# Swapping side chains on an antibody Fv against a Synechococcus DUF3764 protein

The starting design is an antibody Fv set against two helical stretches and a loop of a DUF3764 domain-containing protein from an unclassified Synechococcus.

Target: MLTHIVTFDLAVPYSQWLEGFDAHAAKRTEFGITTVFRGKAADADDKVCVILQAEPGVLERFMEASAEAMKDAGHKPETTQVKVYTA

Starting Fv: VH: QVQLLESGAVLARPGTSVKISCKASGFTITNFSMHWVKQRPGQGLEWIGGNDLIIGETMYDPKFQGRVTITADTSTSTVFMELSSLRSEDTAVYYCARGFPHTFRYWGQGTLVTVSS VL: DIQMTQSPSSLSASVGDRVTITCKASQDISDRLSWYQQKPEKAPKSLIYYANRLVDGVPSRFSGSGSGTDYTLTISSLQPEDFATYYCLQLNKLSATFGGGTKVEIK

A model of the two together, with the target as the first chain:
């Protein structure tokens, strides 16, 4: 089980992105992904942090399968940063 | 690249049914909703209904409820619209479109259905 | 059911003109509005999403504005390729309504 801190920028306001992110909650559960945190930067409406827990390789497969939907929801893919932690 | 390829034009008689297809490529259809839109000659765009493939739910505009069935085969990445009891006012171009979250970003080229006696 | 009232139904304009098209929703749609361009015998083309965000590859002379129930598409300097019919759409989950369309014609 790995903990992923994922940050990225948006092409839309956070509230609009959040609708798309929440619409795929069941898909994340199906992939075995647990959402620990989702939020925006305290001083910006277009910078996101999500903290996700999944087995090795799972998040990468989910992001690859969801790339078009993430872009339509306002994710700027070139801004994505992932830091990985284990306990 | 995203593509939506609709089935070919149909010439149909009144009272029969037509089933048209929309094959998707370049994306995973179960991450989106898929919609059907009618346009009669010289007229505007009219939403028929949609299939939210994320959650497996289907909705129809009340005007089409009871005569239209929208289905999907996710194994072939294909969505279908069947319109029954055809009449002359069903002569139109029928578009499929990919929706998520609030925009029809990609459209099929359209399928002309002509209903004539 | 959400109704969309688009105006005008048609307009005549010259190349270089500023063109404004409006859509009014029967209730608050919270920026869940998009704009489309359609040329004769072609599928509609997406222009604007989330009320005011430009689709990649669409010229910057197109812009969207508004909020709540009142939305506007603006073409700042009309070009020959912009003569077409324009539609707004509200889409909220599986509830969708098009505006009646605005035909932009050469004066």
């Amino acid at each position: 089980m790995l903990t992923h801190i994922v940050t990225f920028d948006l092409a839309v306001p956070y509230s609009q992105w959040l609708e798309g992110f929440d619409a795929h909650a069941a898909k994340r559960t199906e992939f075995g992904i647990t959402t620990v945190f989702r939020g925006k930067a305290a001083d910006a409406d277009d910078k996101v942090c999500v903290i996700l827990q999944a087995e090795p390789g799972v998040l990468e497969r989910f992001m690859e399968a969801s790339a078009e939907a993430m872009k339509d929801a306002g994710h700027k893919p070139e801004t994505t940063q992932v830091k990985v932690y284990t306990a | 690249q995203v593509q939506l390829l609709e089935s070919g034009a149909v010439l149909a008689r009144p009272g029969t049914s037509v089933k048209i297809s929309c094959k998707a490529s370049g994306f995973t259809i179960t991450n989106f909703s898929m919609h059907w839109v009618k346009q009669r000659p010289g007229q505007g765009l009219e939403w028929i209904g949609g299939n939210d493939l994320i959650i497996g739910e289907t909705m129809y505009d009340p005007k089409f409820q009871g005569r239209v069935t929208i289905t999907a085969d996710t194994s072939t990445s294909t969505v279908f619209m069947e319109l029954s009891s055809l009449r002359s006012e069903d002569t139109a171009v029928y578009y499929c479109a990919r929706g998520f979250p609030h925009t029809f970003r990609y459209w099929g080229q359209g399928t002309l259905v002509t209903v004539s006696s | 059911d959400i109704q969309m009232t688009q105006s005008p139904s048609s307009l005549s304009a010259s190349v270089g003109d500023r063109v404004t098209i409006t859509c009014k929703a029967s209730q608050d749609i919270s920026d869940r509005l998009s704009w489309y361009q359609q040329k004769p015998e072609k599928a509609p083309k997406s222009l604007i999403y989330y009320a005011n965000r430009l689709v990649d590859g669409v010229p910057s002379r197109f812009s969207g504005s508004g909020s709540g129930t009142d939305y506007t598409l603006t073409i700042s300097s009309l070009q020959p390729e912009d003569f077409a019919t324009y539609y707004c759409l509200q889409l909220n989950k599986l509830s969708a309504t098009f505006g009646g369309g605005t035909k932009v014609e050469i004066k």

H: and L: mark the heavy and light chains, each numbered sequentially; unprefixed residues belong to the target. CDR-H1 and CDR-H3 reach both helical stretches, around His24 and Glu68, while the light chain meets Val12, Gln16 and Glu19. All structures and effects of swaps here are inferred from computer predictions, not measured.

## Step 1: H:p.Thr28Phe and L:p.Arg32Tyr

H:Thr28 in CDR-H1 grazes Ala65, and L:Arg32 in CDR-L1 forms a salt bridge with Glu19. The swaps yield a binder predicted to grip less firmly than the start. No reliable pose emerges. Tyrosine cannot replace the charge pairing, though the bulky phenylalanine may also be responsible.

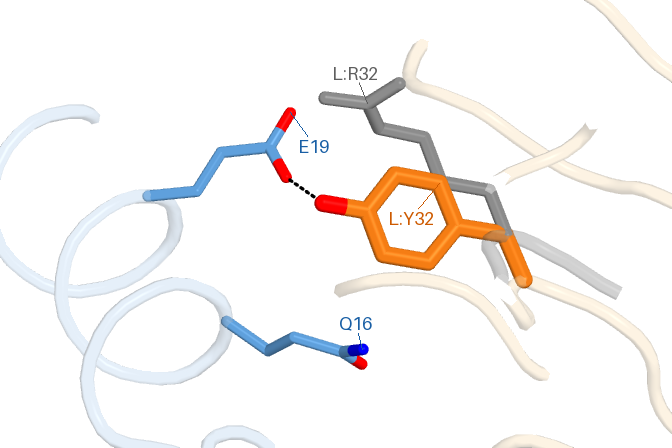
L:p.Arg32Tyr near Gln16 and Glu19, with the old side chain gray, the new one orange and target residues blue. The close-ups each come from a single predicted structure, whose polar contacts are dashed; a bond that most other predictions lack is treated as absent in the text.

## Step 2: H:p.Asn31Leu and H:p.Glu57Lys

H:Asn31 in CDR-H1 rests on His24 and hydrogen-bonds to it and to the Ala65 backbone; H:Glu57 in CDR-H2 has no steady contact. For this variant, predicted binding strength grows sharply, and both swaps carry forward.

H:Leu31 keeps the backbone hydrogen bond to His24 and nestles against His24, Lys27, Ala65 and Ser66, although H:Thr30 loses its bond to Lys27. Nonpolar packing between the helices probably helps, but H:Lys57, still out of contact, could contribute through overall charge.

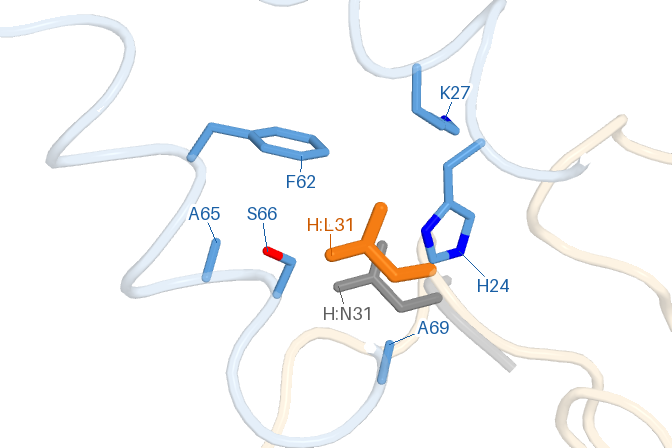
H:p.Asn31Leu among His24, Lys27, Ala65 and Ser66.

## Step 3: H:p.Phe32His and H:p.Arg105His

H:Phe32 in CDR-H1 lies against Glu68 and Ala69, while H:Arg105 in CDR-H3 now pairs with Asp72. Relative to the best design so far, the swaps make the predicted interaction much weaker, and the pose becomes uncertain. Histidine is more polar than phenylalanine and, unlike arginine, mostly neutral, so either change could hurt.

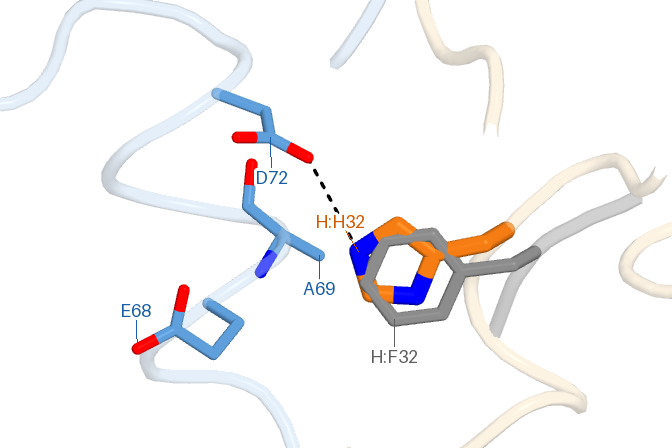
H:p.Phe32His beside Glu68, Ala69 and Asp72.

## Step 4: H:p.Ile54Phe

H:Ile54 in CDR-H2 leans on His24. Modelled engagement of the target falls steeply with this swap, leaving no dependable pose. Both residues are hydrophobic, so the larger, flat ring presumably fits poorly here.

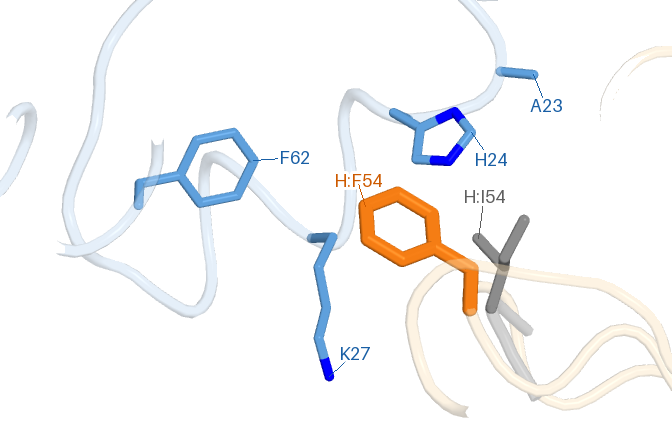
H:p.Ile54Phe near Ala23, His24, Lys27 and Phe62.

## Step 5: H:p.Phe32Leu, H:p.Phe100Leu and H:p.Tyr106Lys

H:Phe32 covers Glu68 and Ala69; in CDR-H3, H:Phe100 covers Gly20, His24 and Ala69, and H:Tyr106 brushes Glu68. Predicted binding is greatly diminished by this trio, and the Fv cannot be placed with confidence. Removing three rings may leave gaps, but the effects cannot be separated here.

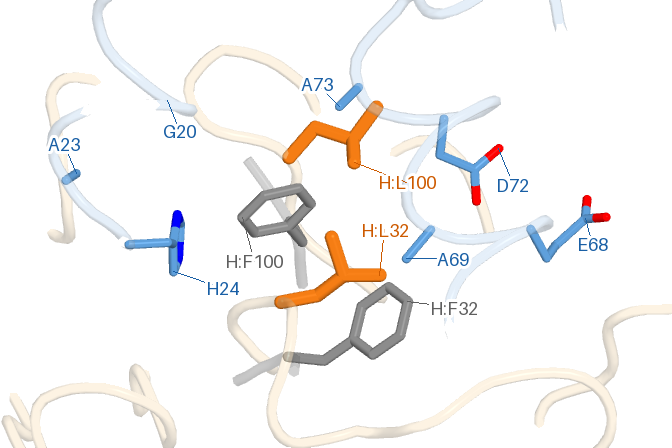
H:p.Phe100Leu and H:p.Phe32Leu with Gly20, His24, Glu68 and Ala69.

## Step 6: H:p.Arg98Asn

H:Arg98 in CDR-H3 forms salt bridges with both Glu68 and Asp72. The swap yields a binder expected to hold far less firmly, with no convincing pose. Short, neutral asparagine likely leaves these two acids poorly compensated.

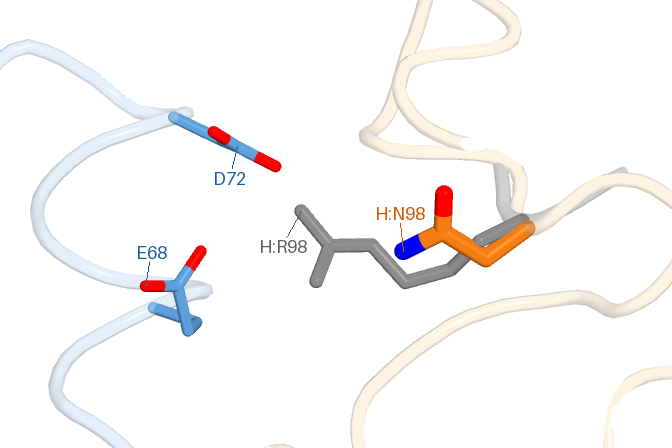
H:p.Arg98Asn, overlaid on the earlier pose, with Glu68 and Asp72.

## Step 7: H:p.Leu53Glu

H:Leu53 in CDR-H2 only skims Lys27. For this variant, computed binding strength shrinks. Glutamate also just skims the lysine and gains no salt bridge, so the contacts do not explain the drop.

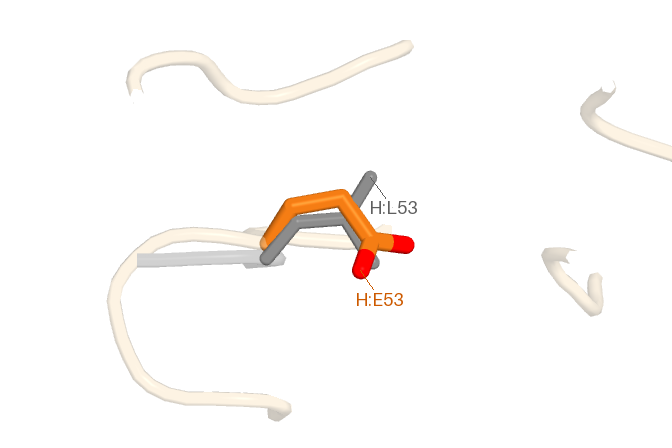
H:p.Leu53Glu, with no target residue close enough to draw.

## Step 8: H:p.Pro101Val

H:Pro101 in CDR-H3 sits against Asp72 and Ala73. The swap leaves the predicted interaction about as strong as in the best design so far, and it is not kept. Valine lightly touches Glu19 and Gly20, while H:Phe100 picks up Asp72, perhaps offsetting the lost packing.

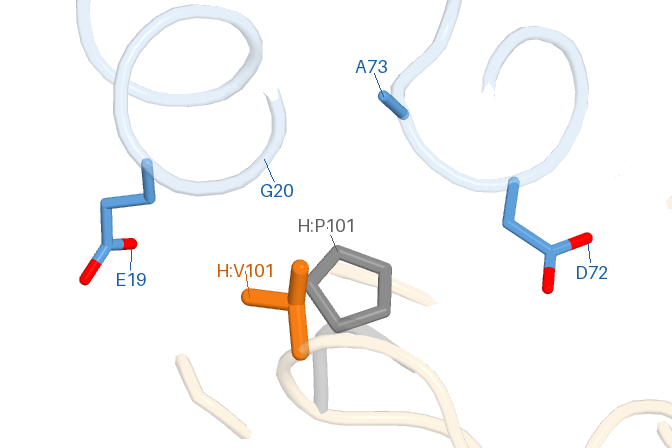
H:p.Pro101Val among Glu19, Gly20, Asp72 and Ala73.

## Step 9: H:p.Leu31Ile, H:p.Pro101Thr and L:p.Tyr50Ile

H:Leu31 lies between the helices, H:Pro101 meets Asp72 and Ala73, and L:Tyr50 in CDR-L2 rests on Gln16 and hydrogen-bonds to its backbone. Predicted engagement wanes severely, and no trustworthy pose remains. All three new residues branch close to the backbone, which may spoil the fit, but none can be singled out.

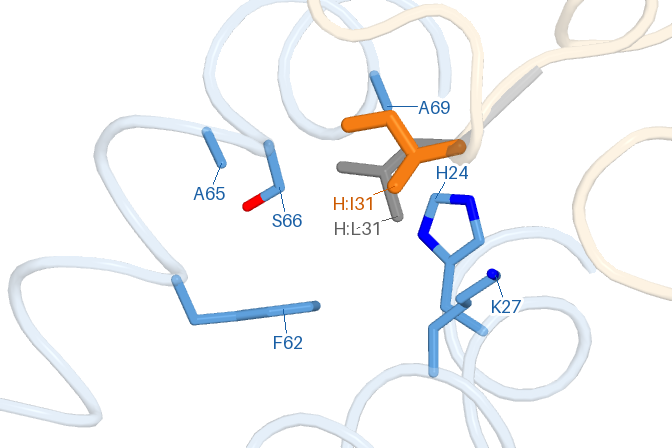
H:p.Leu31Ile, overlaid on the earlier pose, with His24, Lys27, Ala65 and Ser66.

## Step 10: H:p.Gly26Ile and H:p.Phe100Tyr

H:Gly26 in CDR-H1 grazes Glu68, and H:Phe100 presses on Gly20, His24 and Ala69. Modelled binding is strongly reduced by the pair.

H:Ile26 makes no steady contact, while H:Tyr100 adds a hydrogen bond to the Gly20 backbone and reaches Asp72 and Ala73. The extra contacts do not account for the result; burying a hydroxyl or losing glycine's flexibility might.

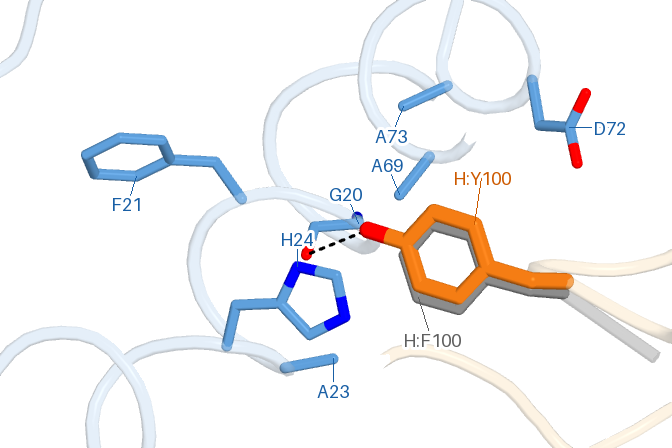
H:p.Phe100Tyr among Gly20, His24, Ala69, Asp72 and Ala73.

## Step 11: H:p.Tyr106Arg

H:Tyr106 in CDR-H3 makes only glancing contact with Glu68. The swap yields a binder predicted to grip far more firmly, and it joins the best design so far.

H:Arg106 forms a salt bridge with Glu68, the likely source of the gain, adding a third arginine to this acidic patch. H:Pro101 also trades Asp72 for Gly20, and framework residue L:Tyr49 settles on Val12.

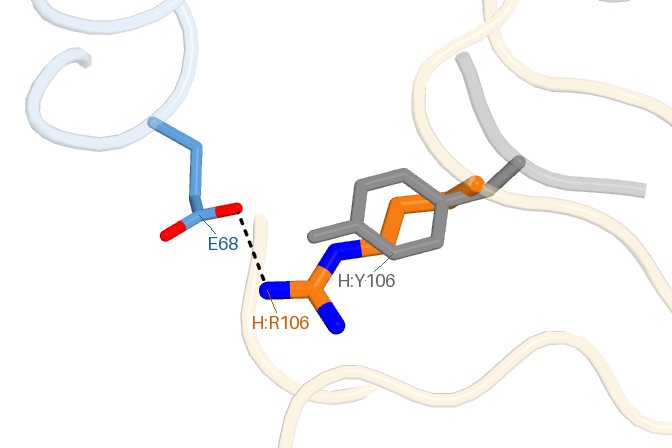
H:p.Tyr106Arg beside Glu68.

## Step 12: H:p.Phe100Leu

H:Phe100, which spans Gly20, His24 and Ala69, now changes alone. For this variant, expected binding strength drops steeply.

Leucine retains His24 and Ala69 but misses Gly20. H:Leu31 also loses Ala65, and H:Pro101 loses Gly20 and Ala73. Glycine leaves a helix surface exposed, and a broad ring probably covers it better than leucine can.

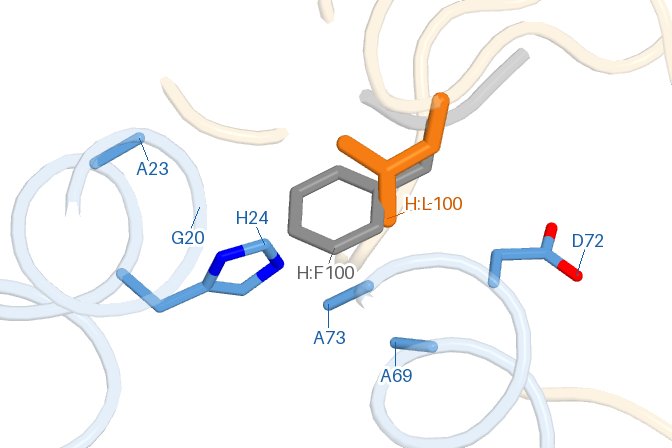
H:p.Phe100Leu with Gly20, His24 and Ala69.

## Step 13: L:p.Tyr50Trp, L:p.Arg53Asn and L:p.Leu94Tyr

In CDR-L2, L:Tyr50 contacts Gln16, while L:Arg53 touches Val12 and hydrogen-bonds to the Ala11 backbone. L:Leu94 in CDR-L3 has no steady contact. Relative to the best design so far, the swaps make the predicted interaction stronger, and all three are kept.

L:Trp50 gives up tyrosine's hydrogen bond but spreads over Gln16 and Glu19. L:Asn53 stays on Val12 and bonds to Gln16 instead of Ala11. L:Tyr94 remains out of contact, and H:Pro101 loses Ala73. The CDR-L2 pair plausibly explains the gain, though neither swap is tested alone.

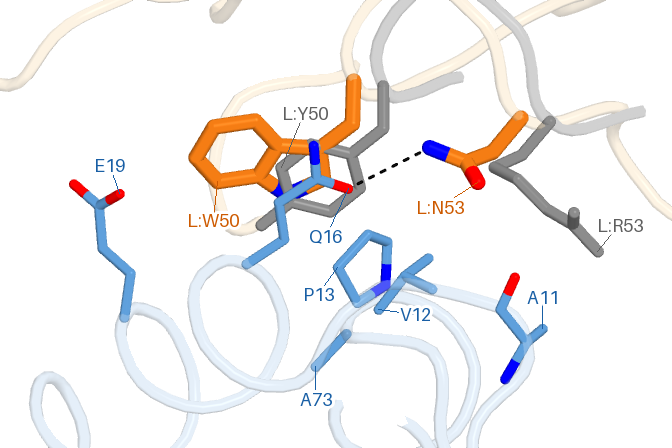
L:p.Arg53Asn and L:p.Tyr50Trp near Ala11, Val12, Gln16 and Glu19.

## Step 14: H:p.Leu31Ile, H:p.Phe32His and L:p.Trp50Ile

H:Leu31 and H:Phe32 together cover His24, Lys27, Ala65, Ser66, Glu68 and Ala69, while L:Trp50 covers Gln16 and Glu19. Computed engagement declines sharply, and the pose is unresolved. Disturbing packing on both chains at once may be the cause.

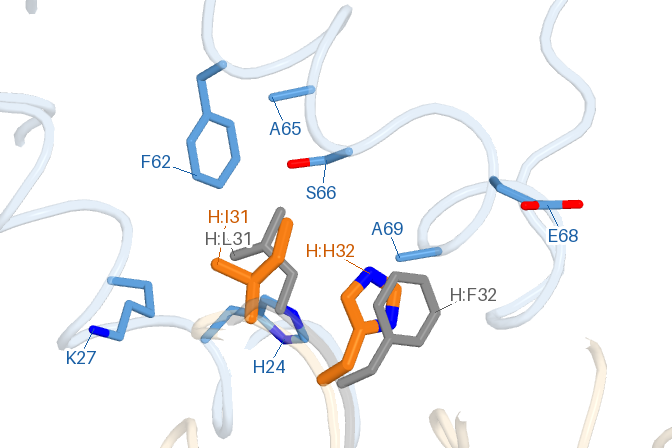
H:p.Leu31Ile and H:p.Phe32His with His24, Lys27, Ala65, Glu68 and Ala69.

## Step 15: H:p.Phe100Tyr, L:p.Arg32Gly and L:p.Asp56Asn

H:Phe100 lies on Gly20, His24 and Ala69, and L:Arg32 pairs with Glu19. L:Asp56 in CDR-L2, initially paired with Lys71, no longer has a steady partner. Predicted binding is diminished by these swaps.

H:Tyr100 again bonds to the Gly20 backbone and reaches Ala73, and H:Pro101 regains Asp72 and Ala73. Neither L:Gly32 nor L:Asn56 holds a contact. The missing Glu19 salt bridge is a reasonable suspect, as is the tyrosine hydroxyl.

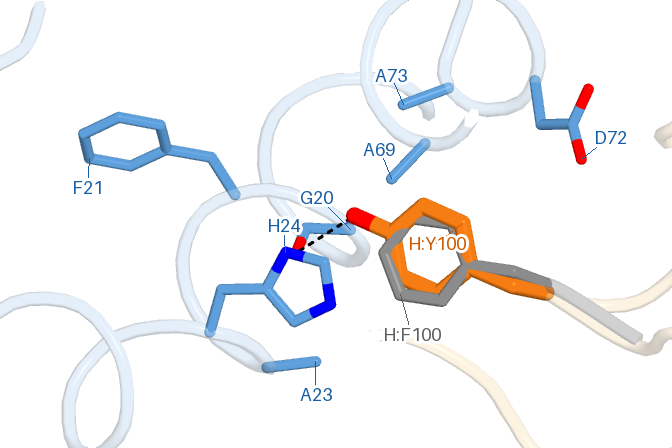
H:p.Phe100Tyr near Gly20, His24, Ala69 and Ala73.

## Step 16: H:p.Leu31Thr and L:p.Trp50Gln

H:Leu31 packs against His24, Lys27, Ala65 and Ser66, and L:Trp50 against Gln16 and Glu19. The swaps yield a binder predicted to grip much less firmly, without a credible pose. Both replacements are smaller and more polar, so they probably cover these surfaces poorly.

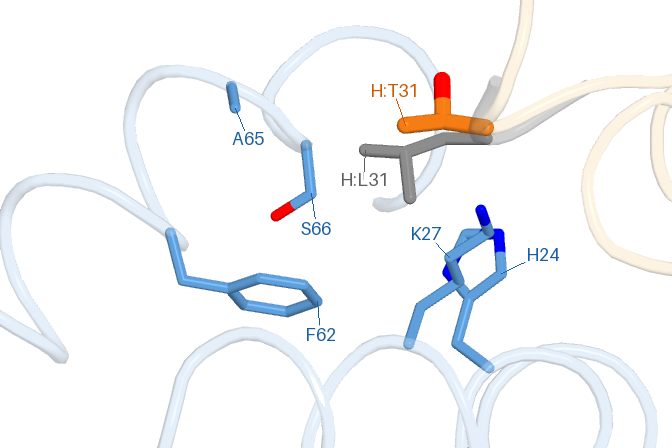
H:p.Leu31Thr, overlaid on the earlier pose, with His24, Lys27, Ala65 and Ser66.

## The resulting design and what this target wants

The best design overall comes from step 13 and carries H:p.Asn31Leu, H:p.Glu57Lys, H:p.Tyr106Arg, L:p.Tyr50Trp, L:p.Arg53Asn and L:p.Leu94Tyr. It is predicted to bind far better than the start, with a confidently modelled interface.

Final Fv: VH: QVQLLESGAVLARPGTSVKISCKASGFTITLFSMHWVKQRPGQGLEWIGGNDLIIGKTMYDPKFQGRVTITADTSTSTVFMELSSLRSEDTAVYYCARGFPHTFRRWGQGTLVTVSS VL: DIQMTQSPSSLSASVGDRVTITCKASQDISDRLSWYQQKPEKAPKSLIYWANNLVDGVPSRFSGSGSGTDYTLTISSLQPEDFATYYCLQLNKYSATFGGGTKVEIK

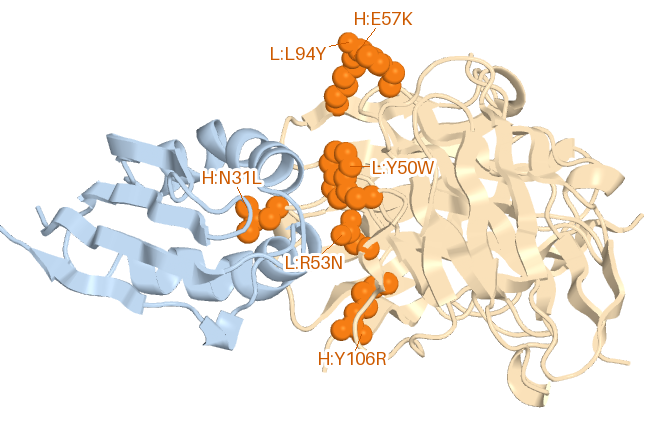
The final complex, with the target pale blue, the binder pale orange and side chains that differ from the start as orange spheres.

The predictions favor arginines facing the target's acids: H:Arg98, H:Arg105 and H:Arg106 at Glu68 and Asp72, and L:Arg32 at Glu19. They also favor well-fitted hydrophobic side chains on the helices: H:Phe100 over Gly20, His24 and Ala69, H:Ile54 on His24, H:Leu31 between the helices and H:Phe32 on Ala69. On the light chain, they lean toward a large ring, L:Trp50, over Gln16 and Glu19, with polar L:Asn53 alongside.

Single swaps directly support H:Ile54, H:Arg98, H:Phe100 and H:Arg106; the other preferences rest on combined changes. H:Pro101 tolerates valine. The predictions argue against removing the arginines, shrinking H:Phe100, putting a ring in place of H:Ile54 or an acid in place of H:Leu53, and counting on extra contacts alone to improve a design.